Nanobody substitutions against a Streptomyces acetylxylan esterase

A phenylalanine on a helix of Streptomyces acetylxylan esterase presents its aromatic ring to the nanobody studied here, in a site that also holds two arginines and a histidine. Every structure and outcome below comes from computer prediction, and none was measured in a laboratory.

Target sequence: THPPHPHTTRRQHTRAAGAAAAAKPHDAVDAERVAVLGGSQGGGLALAVAGLRDDVAATVADVPFLCHYRRASQITDAGPYAEIARWLSGHRFRIEEAMETLSYFDGVNFAARASAPAWFSVGLMDRVCPSSTVFAAYHRYAGPAEIEVFPYNGHEGGAEYDLPRKLGALRGVFGA

Starting nanobody: EVQLVESGGGLVQAGGSLRLSCVASGITLRDNLLAWYRQPPGNERDWVATIVESVTSYADSVKGRFTVSRDNAKNTLYLQMNSLEPEDTATYYCWDNDYDIWGQGTLVTVSS

A model of the two together, with the target as the first chain:
């Protein structure tokens, strides 16, 4: 599979309030910076964008997919990671080749390069994106990062209950 | 054959301390996400703490009093419980989240 390149990912510029254009050098930099947000596959893509671009001001990764492929394929019995494991079971002499290829698209590796503040969420009952793989991306994240743990939730993570935290984080970064 | 075995529970007075251990056999804990949960008498099982690599997380009710840790050489998960309160009375379970394996539990009773 081919991960999205930053230029193939939908770009969304979050601008400071319109009056920010009147603010001196700081406003010009902030007006060009973006927030990247997503859940599951979108969360993995948010990490990729955060690792590859210099203009990311905030990253929100909800129950991110595409993280730690080797571990995920060993411990997952559902969803897309299980499909990888099924393929490997029929192609066992190509496992290292597959893992090397997947490493170029792994959210853990992108997180290690990302500098913008990030907000992660994880569900401890998540069987689609295993909790340990989400924590792997969080642990390797190079910039400042926080993780919200939902001990009774699965792949839905915090859903609407996590929204106030995420909105508060974005307001803090963009001054709204 | 695969087992998690908790130990270290018992009767303790309020304000006291206990250290719980969870020894694994048949699996290696090193890379797994591990957690402690507890079940107070007559209540549902509540989350206490989680550890994976060097990252720990705690329920609000135990922050500052409990510490989760792991000794990979001994394949053992620990829970250090300080400043115990009667509300901490529960059966404590360790959980390997990655493989969905639970121990049998160890009872902690905190008396006033």
């Amino acid at each position: 599979t081919h991960p999205p390149h930053p230029h193939t990912t939908r770009r969304q510029h979050t601008r400071a309030a319109g009056a920010a254009a009147a603010a001196k050098p700081h406003d010009a930099v902030d007006a060009e910076r973006v927030a990247v947000l997503g859940g599951s596959q979108g969360g993995g893509l948010a990490l990729a964008v955060a690792g590859l671009r210099d203009d990311v001001a905030a990253t929100v990764a909800d129950v991110p997919f595409l993280c730690h492929y080797r571990r995920a394929s060993q411990i997952t019995d559902a969803g897309p990671y299980a499909e990888i494991a099924r393929w490997l079971s029929g192609h066992r002499f190509r496992i290292e080749e597959a893992m090397e290829t997947l490493s170029y698209f792994d959210g853990v590796n992108f997180a290690a390069r990302a500098s913008a503040p990030a907000w992660f969420s994880v569900g401890l009952m998540d069987r689609v994106c295993p909790s340990s793989t989400v924590f792997a991306a969080y642990h390797r994240y190079a910039g400042p990062a926080e993780i919200e743990v939902f001990p009774y939730n699965g792949h839905e993570g915090g859903a609407e209950y996590d929204l106030p935290r995420k909105l508060g984080a974005l307001r803090g970064v963009f001054g709204a | 054959e695969v087992q998690l075995v908790e130990s270290g529970g018992g009767l303790v007075q309020a304000g006291g301390s206990l250290r719980l251990s969870c020894v694994a056999s048949g699996i290696t804990l090193r890379d797994n996400l591990l957690a402690w949960y507890r079940q107070p008498p007559g209540n549902e099982r509540d989350w206490v703490a989680t550890i994976v690599e060097s990252v720990t997380s705690y329920a609000d009710s135990v922050k500052g009093r409990f510490t989760v840790s792991r000794d990979n050489a001994k394949n053992t998960l620990y829970l250090q419980m300080n400043s115990l309160e009667p509300e901490d009375t529960a059966t404590y379970y360790c959980w390997d989240n990655d493989y969905d394996i639970w121990g049998q539990g160890t009872l902690v009773t905190v008396s006033s």

Residues are numbered sequentially along each chain, not by an antibody scheme. At the start, the binder's CDR1 and CDR3 loops meet target Arg71, CDR2 meets target Phe135 and His139, and framework residues Tyr37 and Trp47 hydrogen-bond to target Pro151 and Tyr152, respectively. Each trial alters the best binder so far, called the parent sequence, and is compared with it.

1. What does Thr50Ile do in CDR2, where the threonine only grazes target Leu124? Result: It is predicted to improve binding and enters the parent sequence. Ile50 rests against target Leu124 and Phe135, although binder Asn97 loses its hydrogen bond to target Ser131. A larger, nonpolar side chain probably suits this greasy patch better than a hydroxyl does.

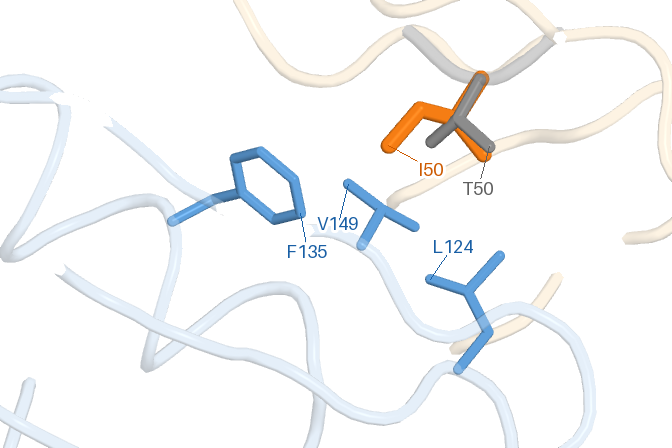
Thr50Ile beside target Leu124, Phe135 and Val149, with the old side chain gray, the new one orange and target residues blue. The close-ups each come from a single predicted structure, whose polar contacts are dashed; the text goes by what most predictions agree on, which may be fewer bonds.

2. In CDR1, Asn32 hydrogen-bonds to target Arg71, while Ser54 in CDR2 brushes target His139. What follows from Asn32Asp with Ser54Arg? Result: The predicted effect is negative, and the parent sequence stays. Asp32 forms a salt bridge with Arg71, and Arg54 lies against His139 and hydrogen-bonds to it. These favorable-looking contacts do not explain the decline.

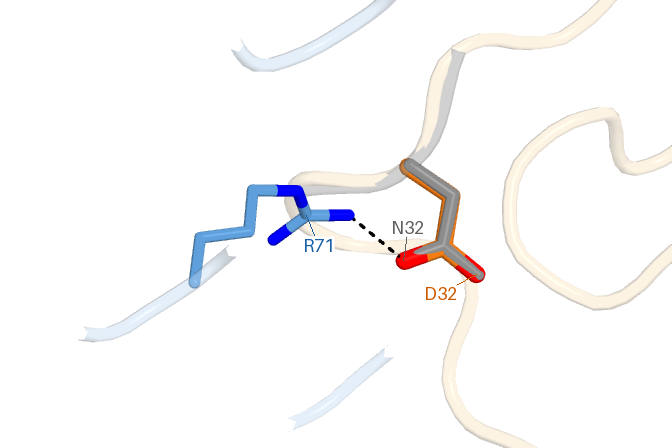
Asn32Asp near target Arg71.

3. How does CDR1 take Asp31Ser and Leu33Gly? Asp31 bonds through its backbone to target Arg71, and Leu33 nestles among target Leu124, Ser131, Ser132 and Phe135. Result: The pair is predicted to impair binding and is dropped. Ser31 adds a hydrogen bond to Arg71, but Gly33 hardly reaches the target. The space left by the leucine may cost more than new polar contacts repay.

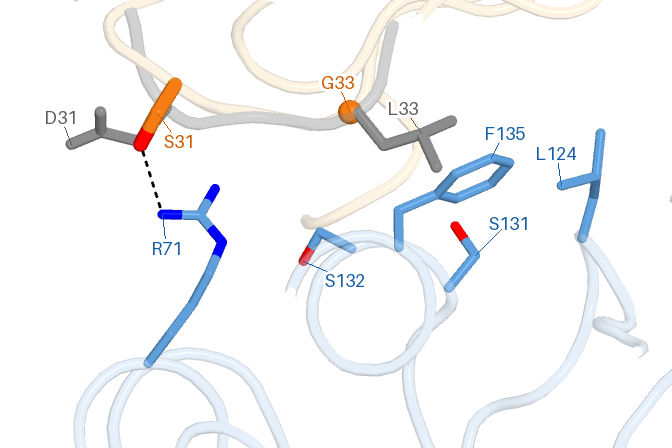
Asp31Ser and Leu33Gly with target Arg71, Leu124, Ser131, Ser132 and Phe135.

4. In CDR3, Trp95 covers target Leu124 and Met125, and Asn97 hydrogen-bonds to the Leu124 backbone. What happens with Trp95Leu and Asn97Gln? Result: The predicted effect is strongly negative, so neither is kept. The binder can no longer be placed reliably on the target. Losing the broad indole ring or lengthening the amide side chain could each be responsible.

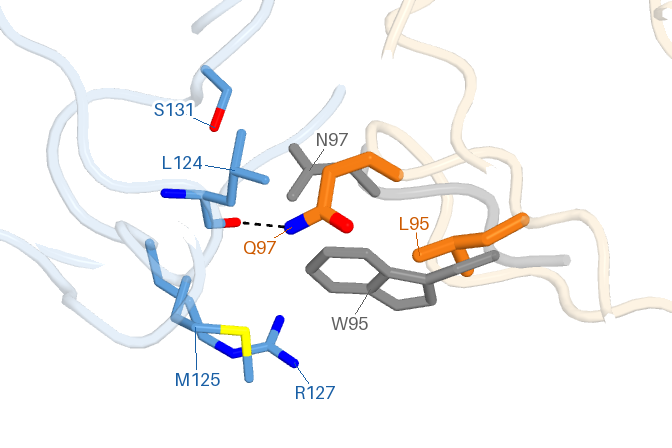
Trp95Leu and Asn97Gln by target Leu124, Met125, Arg127 and Ser131.

5. What about Ser54Arg with Val55Ser in CDR2? Ser54 skims target His139, and Val55 contacts target Phe135, Tyr138 and His139. Result: Predicted binding improves, and both join the parent sequence. Arg54 leans on His139 and hydrogen-bonds to its backbone, while Ser55 keeps contact with Phe135 and also hydrogen-bonds to His139. Polar partners may suit this histidine, though the trial cannot divide the credit.

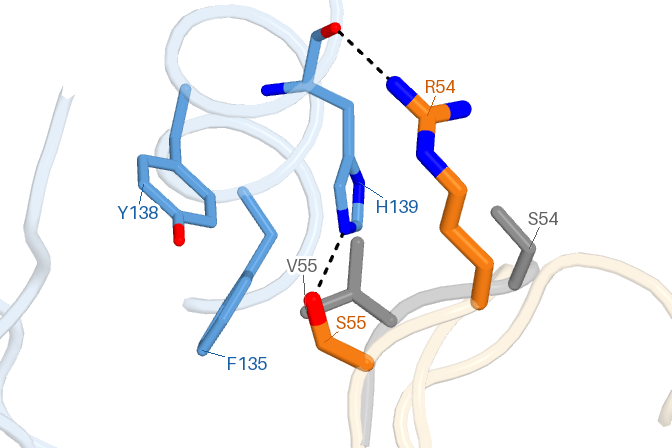
Ser54Arg and Val55Ser facing target Phe135, Tyr138 and His139.

6. Arg54 now bonds to the backbone of target His139, and Ser57, also in CDR2, scarcely meets target Val149. What do Arg54Pro and Ser57His bring? Result: The predicted effect is positive, and both are carried forward. Pro54 gives up the hydrogen bond but stays against His139, while His57 spans target Phe135 and Val149. The imidazole probably covers surface that serine left open, and proline may steady the loop.

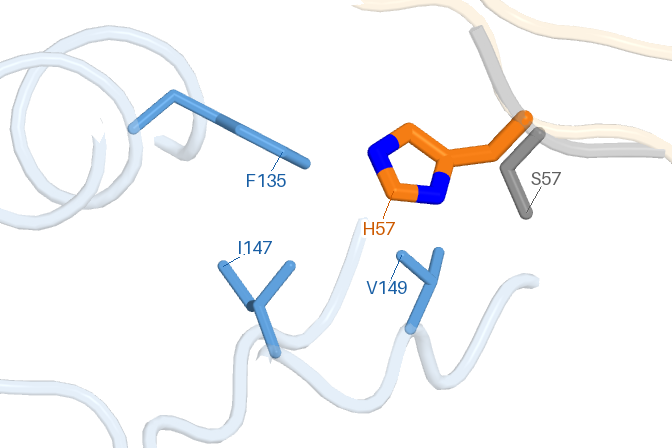
Ser57His among target Phe135, Ile147 and Val149.

7. How do Asn32Leu and Tyr99Leu fare, given that Asn32 hydrogen-bonds to target Arg71 and Tyr99 in CDR3 rests on target Ile75? Result: Together they are predicted to impair binding and are discarded. Leu32 only grazes Arg71, and Leu99 has no lasting contact. Leucine cannot supply the amide's hydrogen bond and may lack the tyrosine's reach.

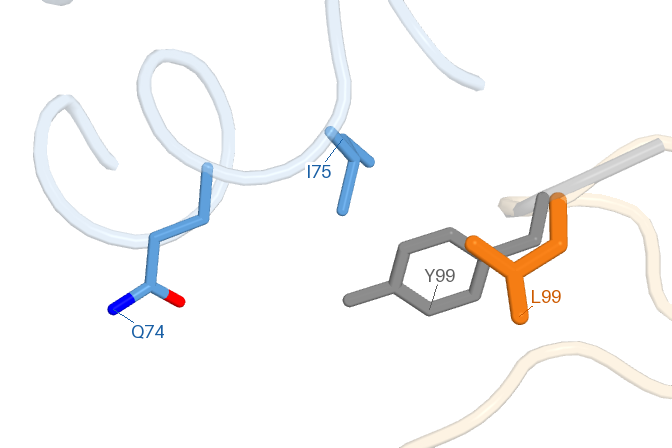
Tyr99Leu near target Gln74 and Ile75.

8. Leu33 sits among target Leu124, Ser131, Ser132 and Phe135, and Tyr99 lies against target Ile75. What comes of Leu33Tyr with Tyr99Phe? Result: Predicted binding is greatly impaired, and the parent sequence stands. Tyr33 retains only Ser132, Phe99 makes slight contact with Ile75, and binder Asn32 loses its bond to target Arg71. The ring at 33 may fit the leucine's niche poorly, though the missing hydroxyl at 99 could contribute.

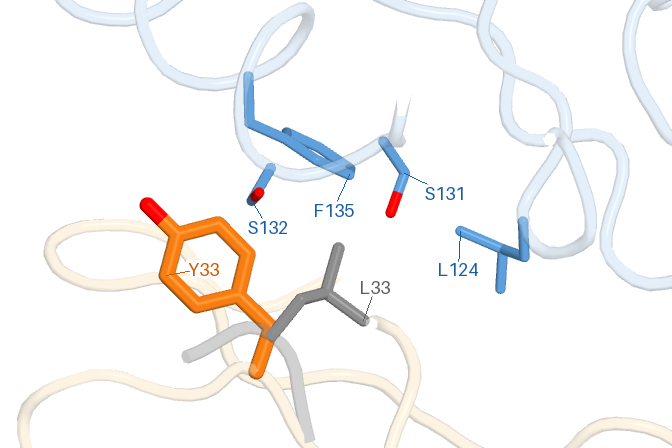
Leu33Tyr with target Leu124, Ser131, Ser132 and Phe135.

9. What do Asp98Tyr and Asp100Glu do in CDR3? Asp98 makes a salt bridge with target Arg71, hydrogen-bonds to target Ser132 and touches target Ile75, while Asp100 now just brushes target Arg127. Result: The predicted effect is strongly negative, and both are rejected. No dependable binding position emerges. Replacing a well-connected carboxylate with a bulky neutral ring seems the likelier cause.

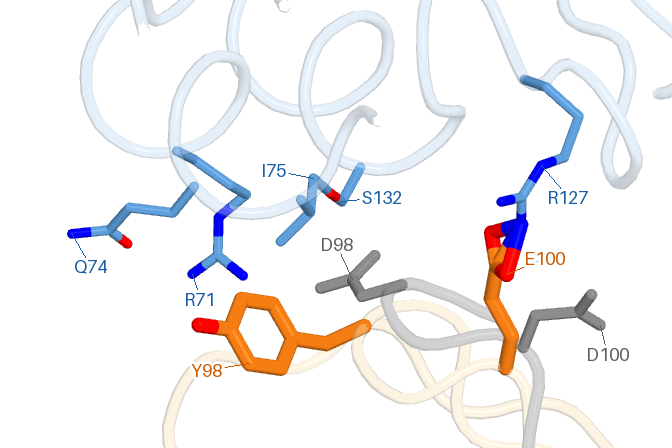
Asp98Tyr and Asp100Glu near target Arg71, Ile75, Arg127 and Ser132.

10. Glu53 in CDR2 lies at the fringe of target His139, and Asn97 hydrogen-bonds to target Leu124 and Arg127 through backbone atoms. What is the effect of Glu53Asp with Asn97Ser? Result: Predicted binding is essentially unchanged, so the parent sequence remains. Asp53 stays peripheral, while Ser97 preserves both bonds and adds one to target Ser131. A small polar side chain apparently can do the asparagine's job.

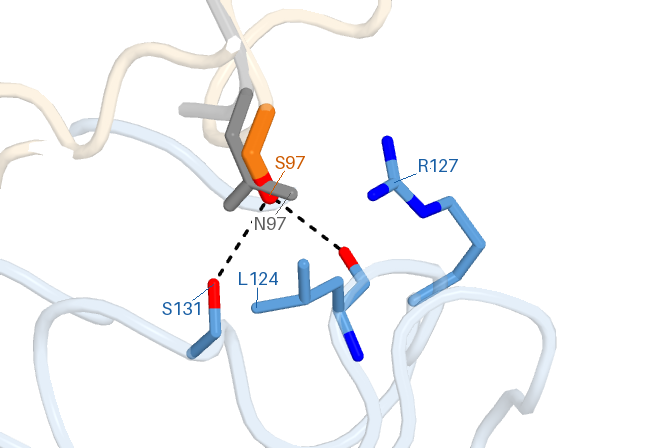
Asn97Ser beside target Leu124, Arg127 and Ser131.

11. Asn32 and Asp98 both engage target Arg71, by a hydrogen bond and a salt bridge, respectively. What if Asn32Glu accompanies Asp98Tyr? Result: The pair is predicted to impair binding severely and is set aside. The complex has no trustworthy arrangement. An acid at 32 seems unable to replace the one at 98, although Asp98Tyr is not tested alone.

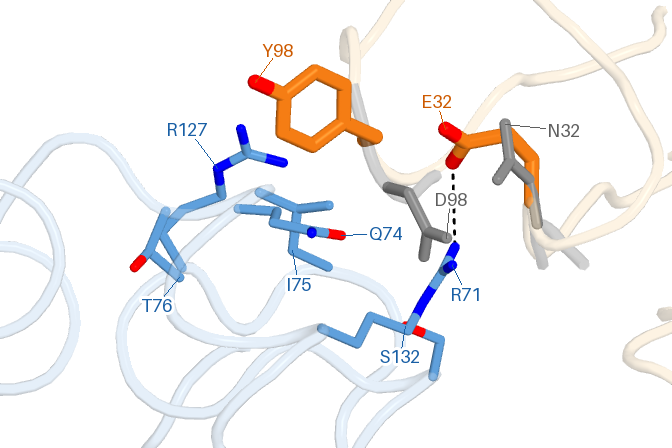
Asn32Glu and Asp98Tyr around target Arg71, Ile75 and Ser132.

12. Glu53 and Asp100 make only glancing contact with target His139 and Arg127, respectively. How do Glu53Ser and Asp100Leu compare? Result: The predicted effect is negative, and neither is adopted. Ser53 remains marginal, Leu100 presses against Arg127, and binder Asn97 trades its backbone bond with Arg127 for a bond to target Ser131. An acid may complement the arginine even without close contact.

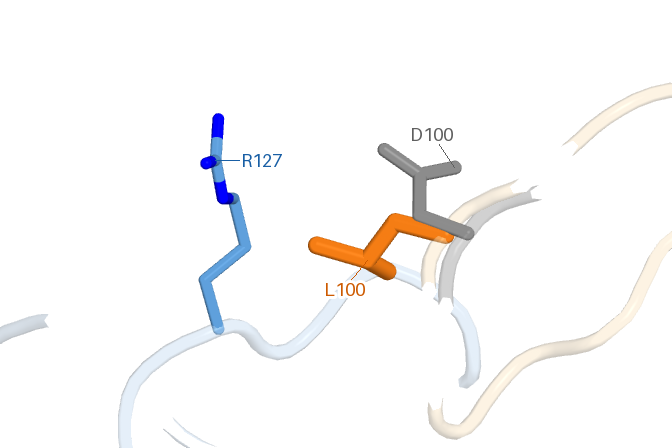
Asp100Leu next to target Arg127.

13. What does Asn97Tyr do alone, where the asparagine hydrogen-bonds to target Leu124 and Arg127? Result: Predicted binding suffers greatly, and Asn97 stays. Tyr97 contacts target Leu124, Arg127 and Pro130 and keeps the backbone bond to Arg127, but bonds to the backbone of target Asp126 instead of Leu124. Binder Ile50 and His57 both lose target Val149, suggesting that the bulky ring shifts the nanobody.

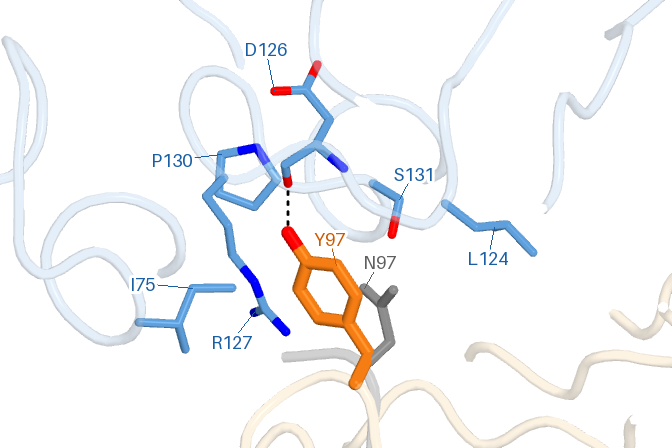
Asn97Tyr among target Leu124, Asp126, Arg127 and Pro130.

14. His57 spans target Phe135 and Val149. What changes with His57Tyr? Result: It is predicted to impair binding, so the histidine is retained. Tyr57 keeps Phe135 but meets target Ile147 instead of Val149. Binder Ile50 also loses Val149, and binder Trp47 loses target Leu124. The longer ring probably disturbs the neighboring packing.

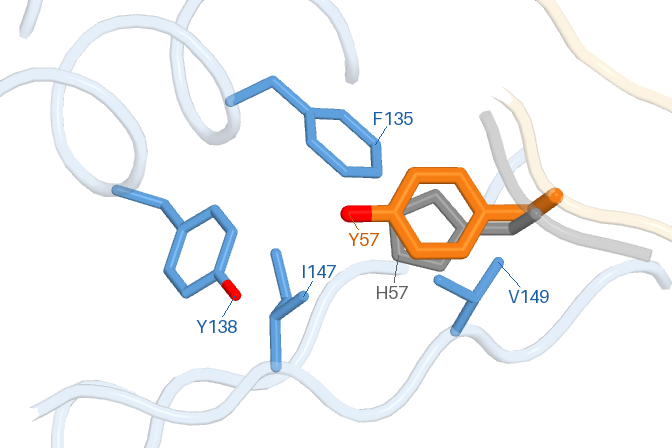
His57Tyr with target Phe135, Ile147 and Val149.

15. How does Asn32Tyr fare in place of the amide that hydrogen-bonds to target Arg71? Result: The predicted effect is negative, leaving the parent sequence as it is. Tyr32 lies against target Arg71 and Ser132, but the backbone bond from binder Asp31 and the salt bridge from binder Asp98 to Arg71 both disappear. The ring appears to crowd this polar network.

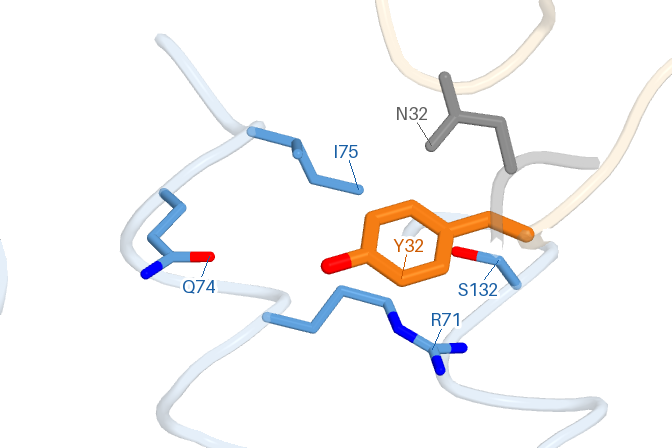
Asn32Tyr beside target Arg71 and Ser132.

16. Ser55 touches target His139 and hydrogen-bonds to it. What happens when Ser55Val restores the starting residue? Result: The reversal is predicted to impair binding sharply and is not kept. Val55 contacts target Phe135, Tyr138 and His139 but cannot make the hydrogen bond, and binder Val52 loses His139. This single substitution suggests that a small hydroxyl serves better here than wider nonpolar contact.

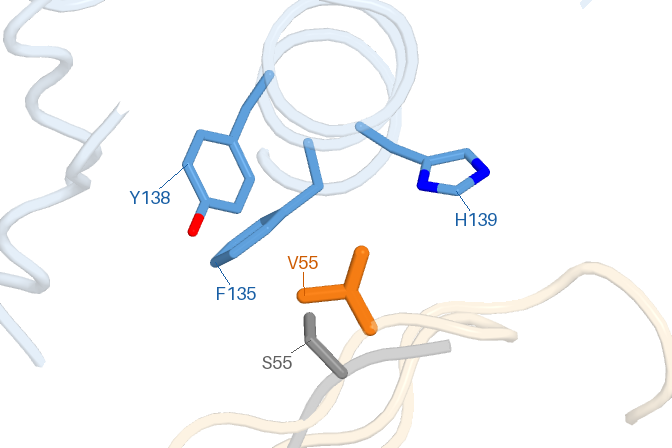
Ser55Val facing target Phe135, Tyr138 and His139.

17. With Ser55 bonded to target His139 and Tyr99 resting on target Ile75, what do Ser55Gly and Tyr99Val do? Result: Their predicted effect is strongly negative, and both are dropped. Gly55 hardly meets His139, and Val99 makes no consistent contact. Smallness alone may not suffice at 55, but the lost tyrosine could share the blame.

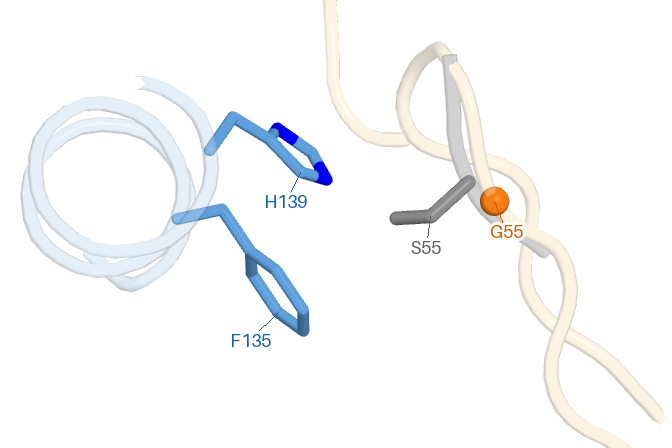
Ser55Gly near target Phe135 and His139.

18. Ile50 contacts target Leu124, Phe135 and Val149, while Tyr99 covers target Ile75. What follows from Ile50Thr with Tyr99Asn? Result: The pair is predicted to impair binding, and the parent sequence holds. Thr50 merely brushes Leu124, and Asn99 finds no stable partner. Both smaller, polar side chains probably leave hydrophobic target surface uncovered.

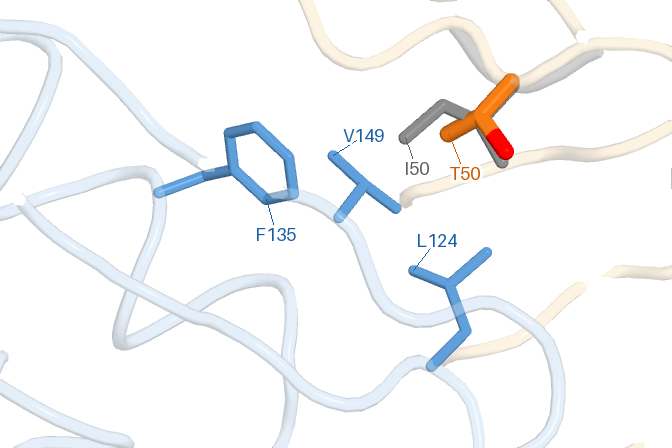
Ile50Thr with target Leu124, Phe135 and Val149.

The best design is the one from trial 6, carrying Thr50Ile, Ser54Pro, Val55Ser and Ser57His, all in CDR2. It is predicted to bind far better than the starting nanobody, and its interface is modelled with confidence.

Final nanobody: EVQLVESGGGLVQAGGSLRLSCVASGITLRDNLLAWYRQPPGNERDWVAIIVEPSTHYADSVKGRFTVSRDNAKNTLYLQMNSLEPEDTATYYCWDNDYDIWGQGTLVTVSS

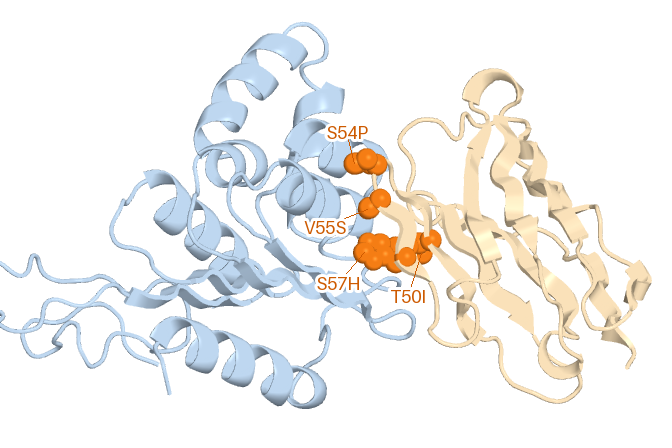
The whole final complex, with the target pale blue, the binder pale orange and side chains that differ from the start as orange spheres.

What does this target want from a binder? The predictions favor closely fitted cover for target Leu124, Met125, Phe135 and Val149, supplied by binder Leu33, Trp47, Ile50, His57 and Trp95. At target His139, they favor the hydroxyl of binder Ser55, with Pro54 alongside. Around target Arg71, they favor the acid of binder Asp98 and the neutral amide of Asn32. Binder position 97 suits a small polar residue, asparagine or serine, while Tyr99 covers target Ile75 and an acid at 100 may complement target Arg127.

The predictions disfavor tyrosine at binder positions 32, 57 and 97, and valine at 55. They also argue against replacing Leu33, Trp95, Asp98, Tyr99 or Asp100, though that evidence comes only from paired substitutions. Avoid adding contacts at the expense of neighboring ones, since a larger side chain can touch more of this target and still be predicted to bind less well.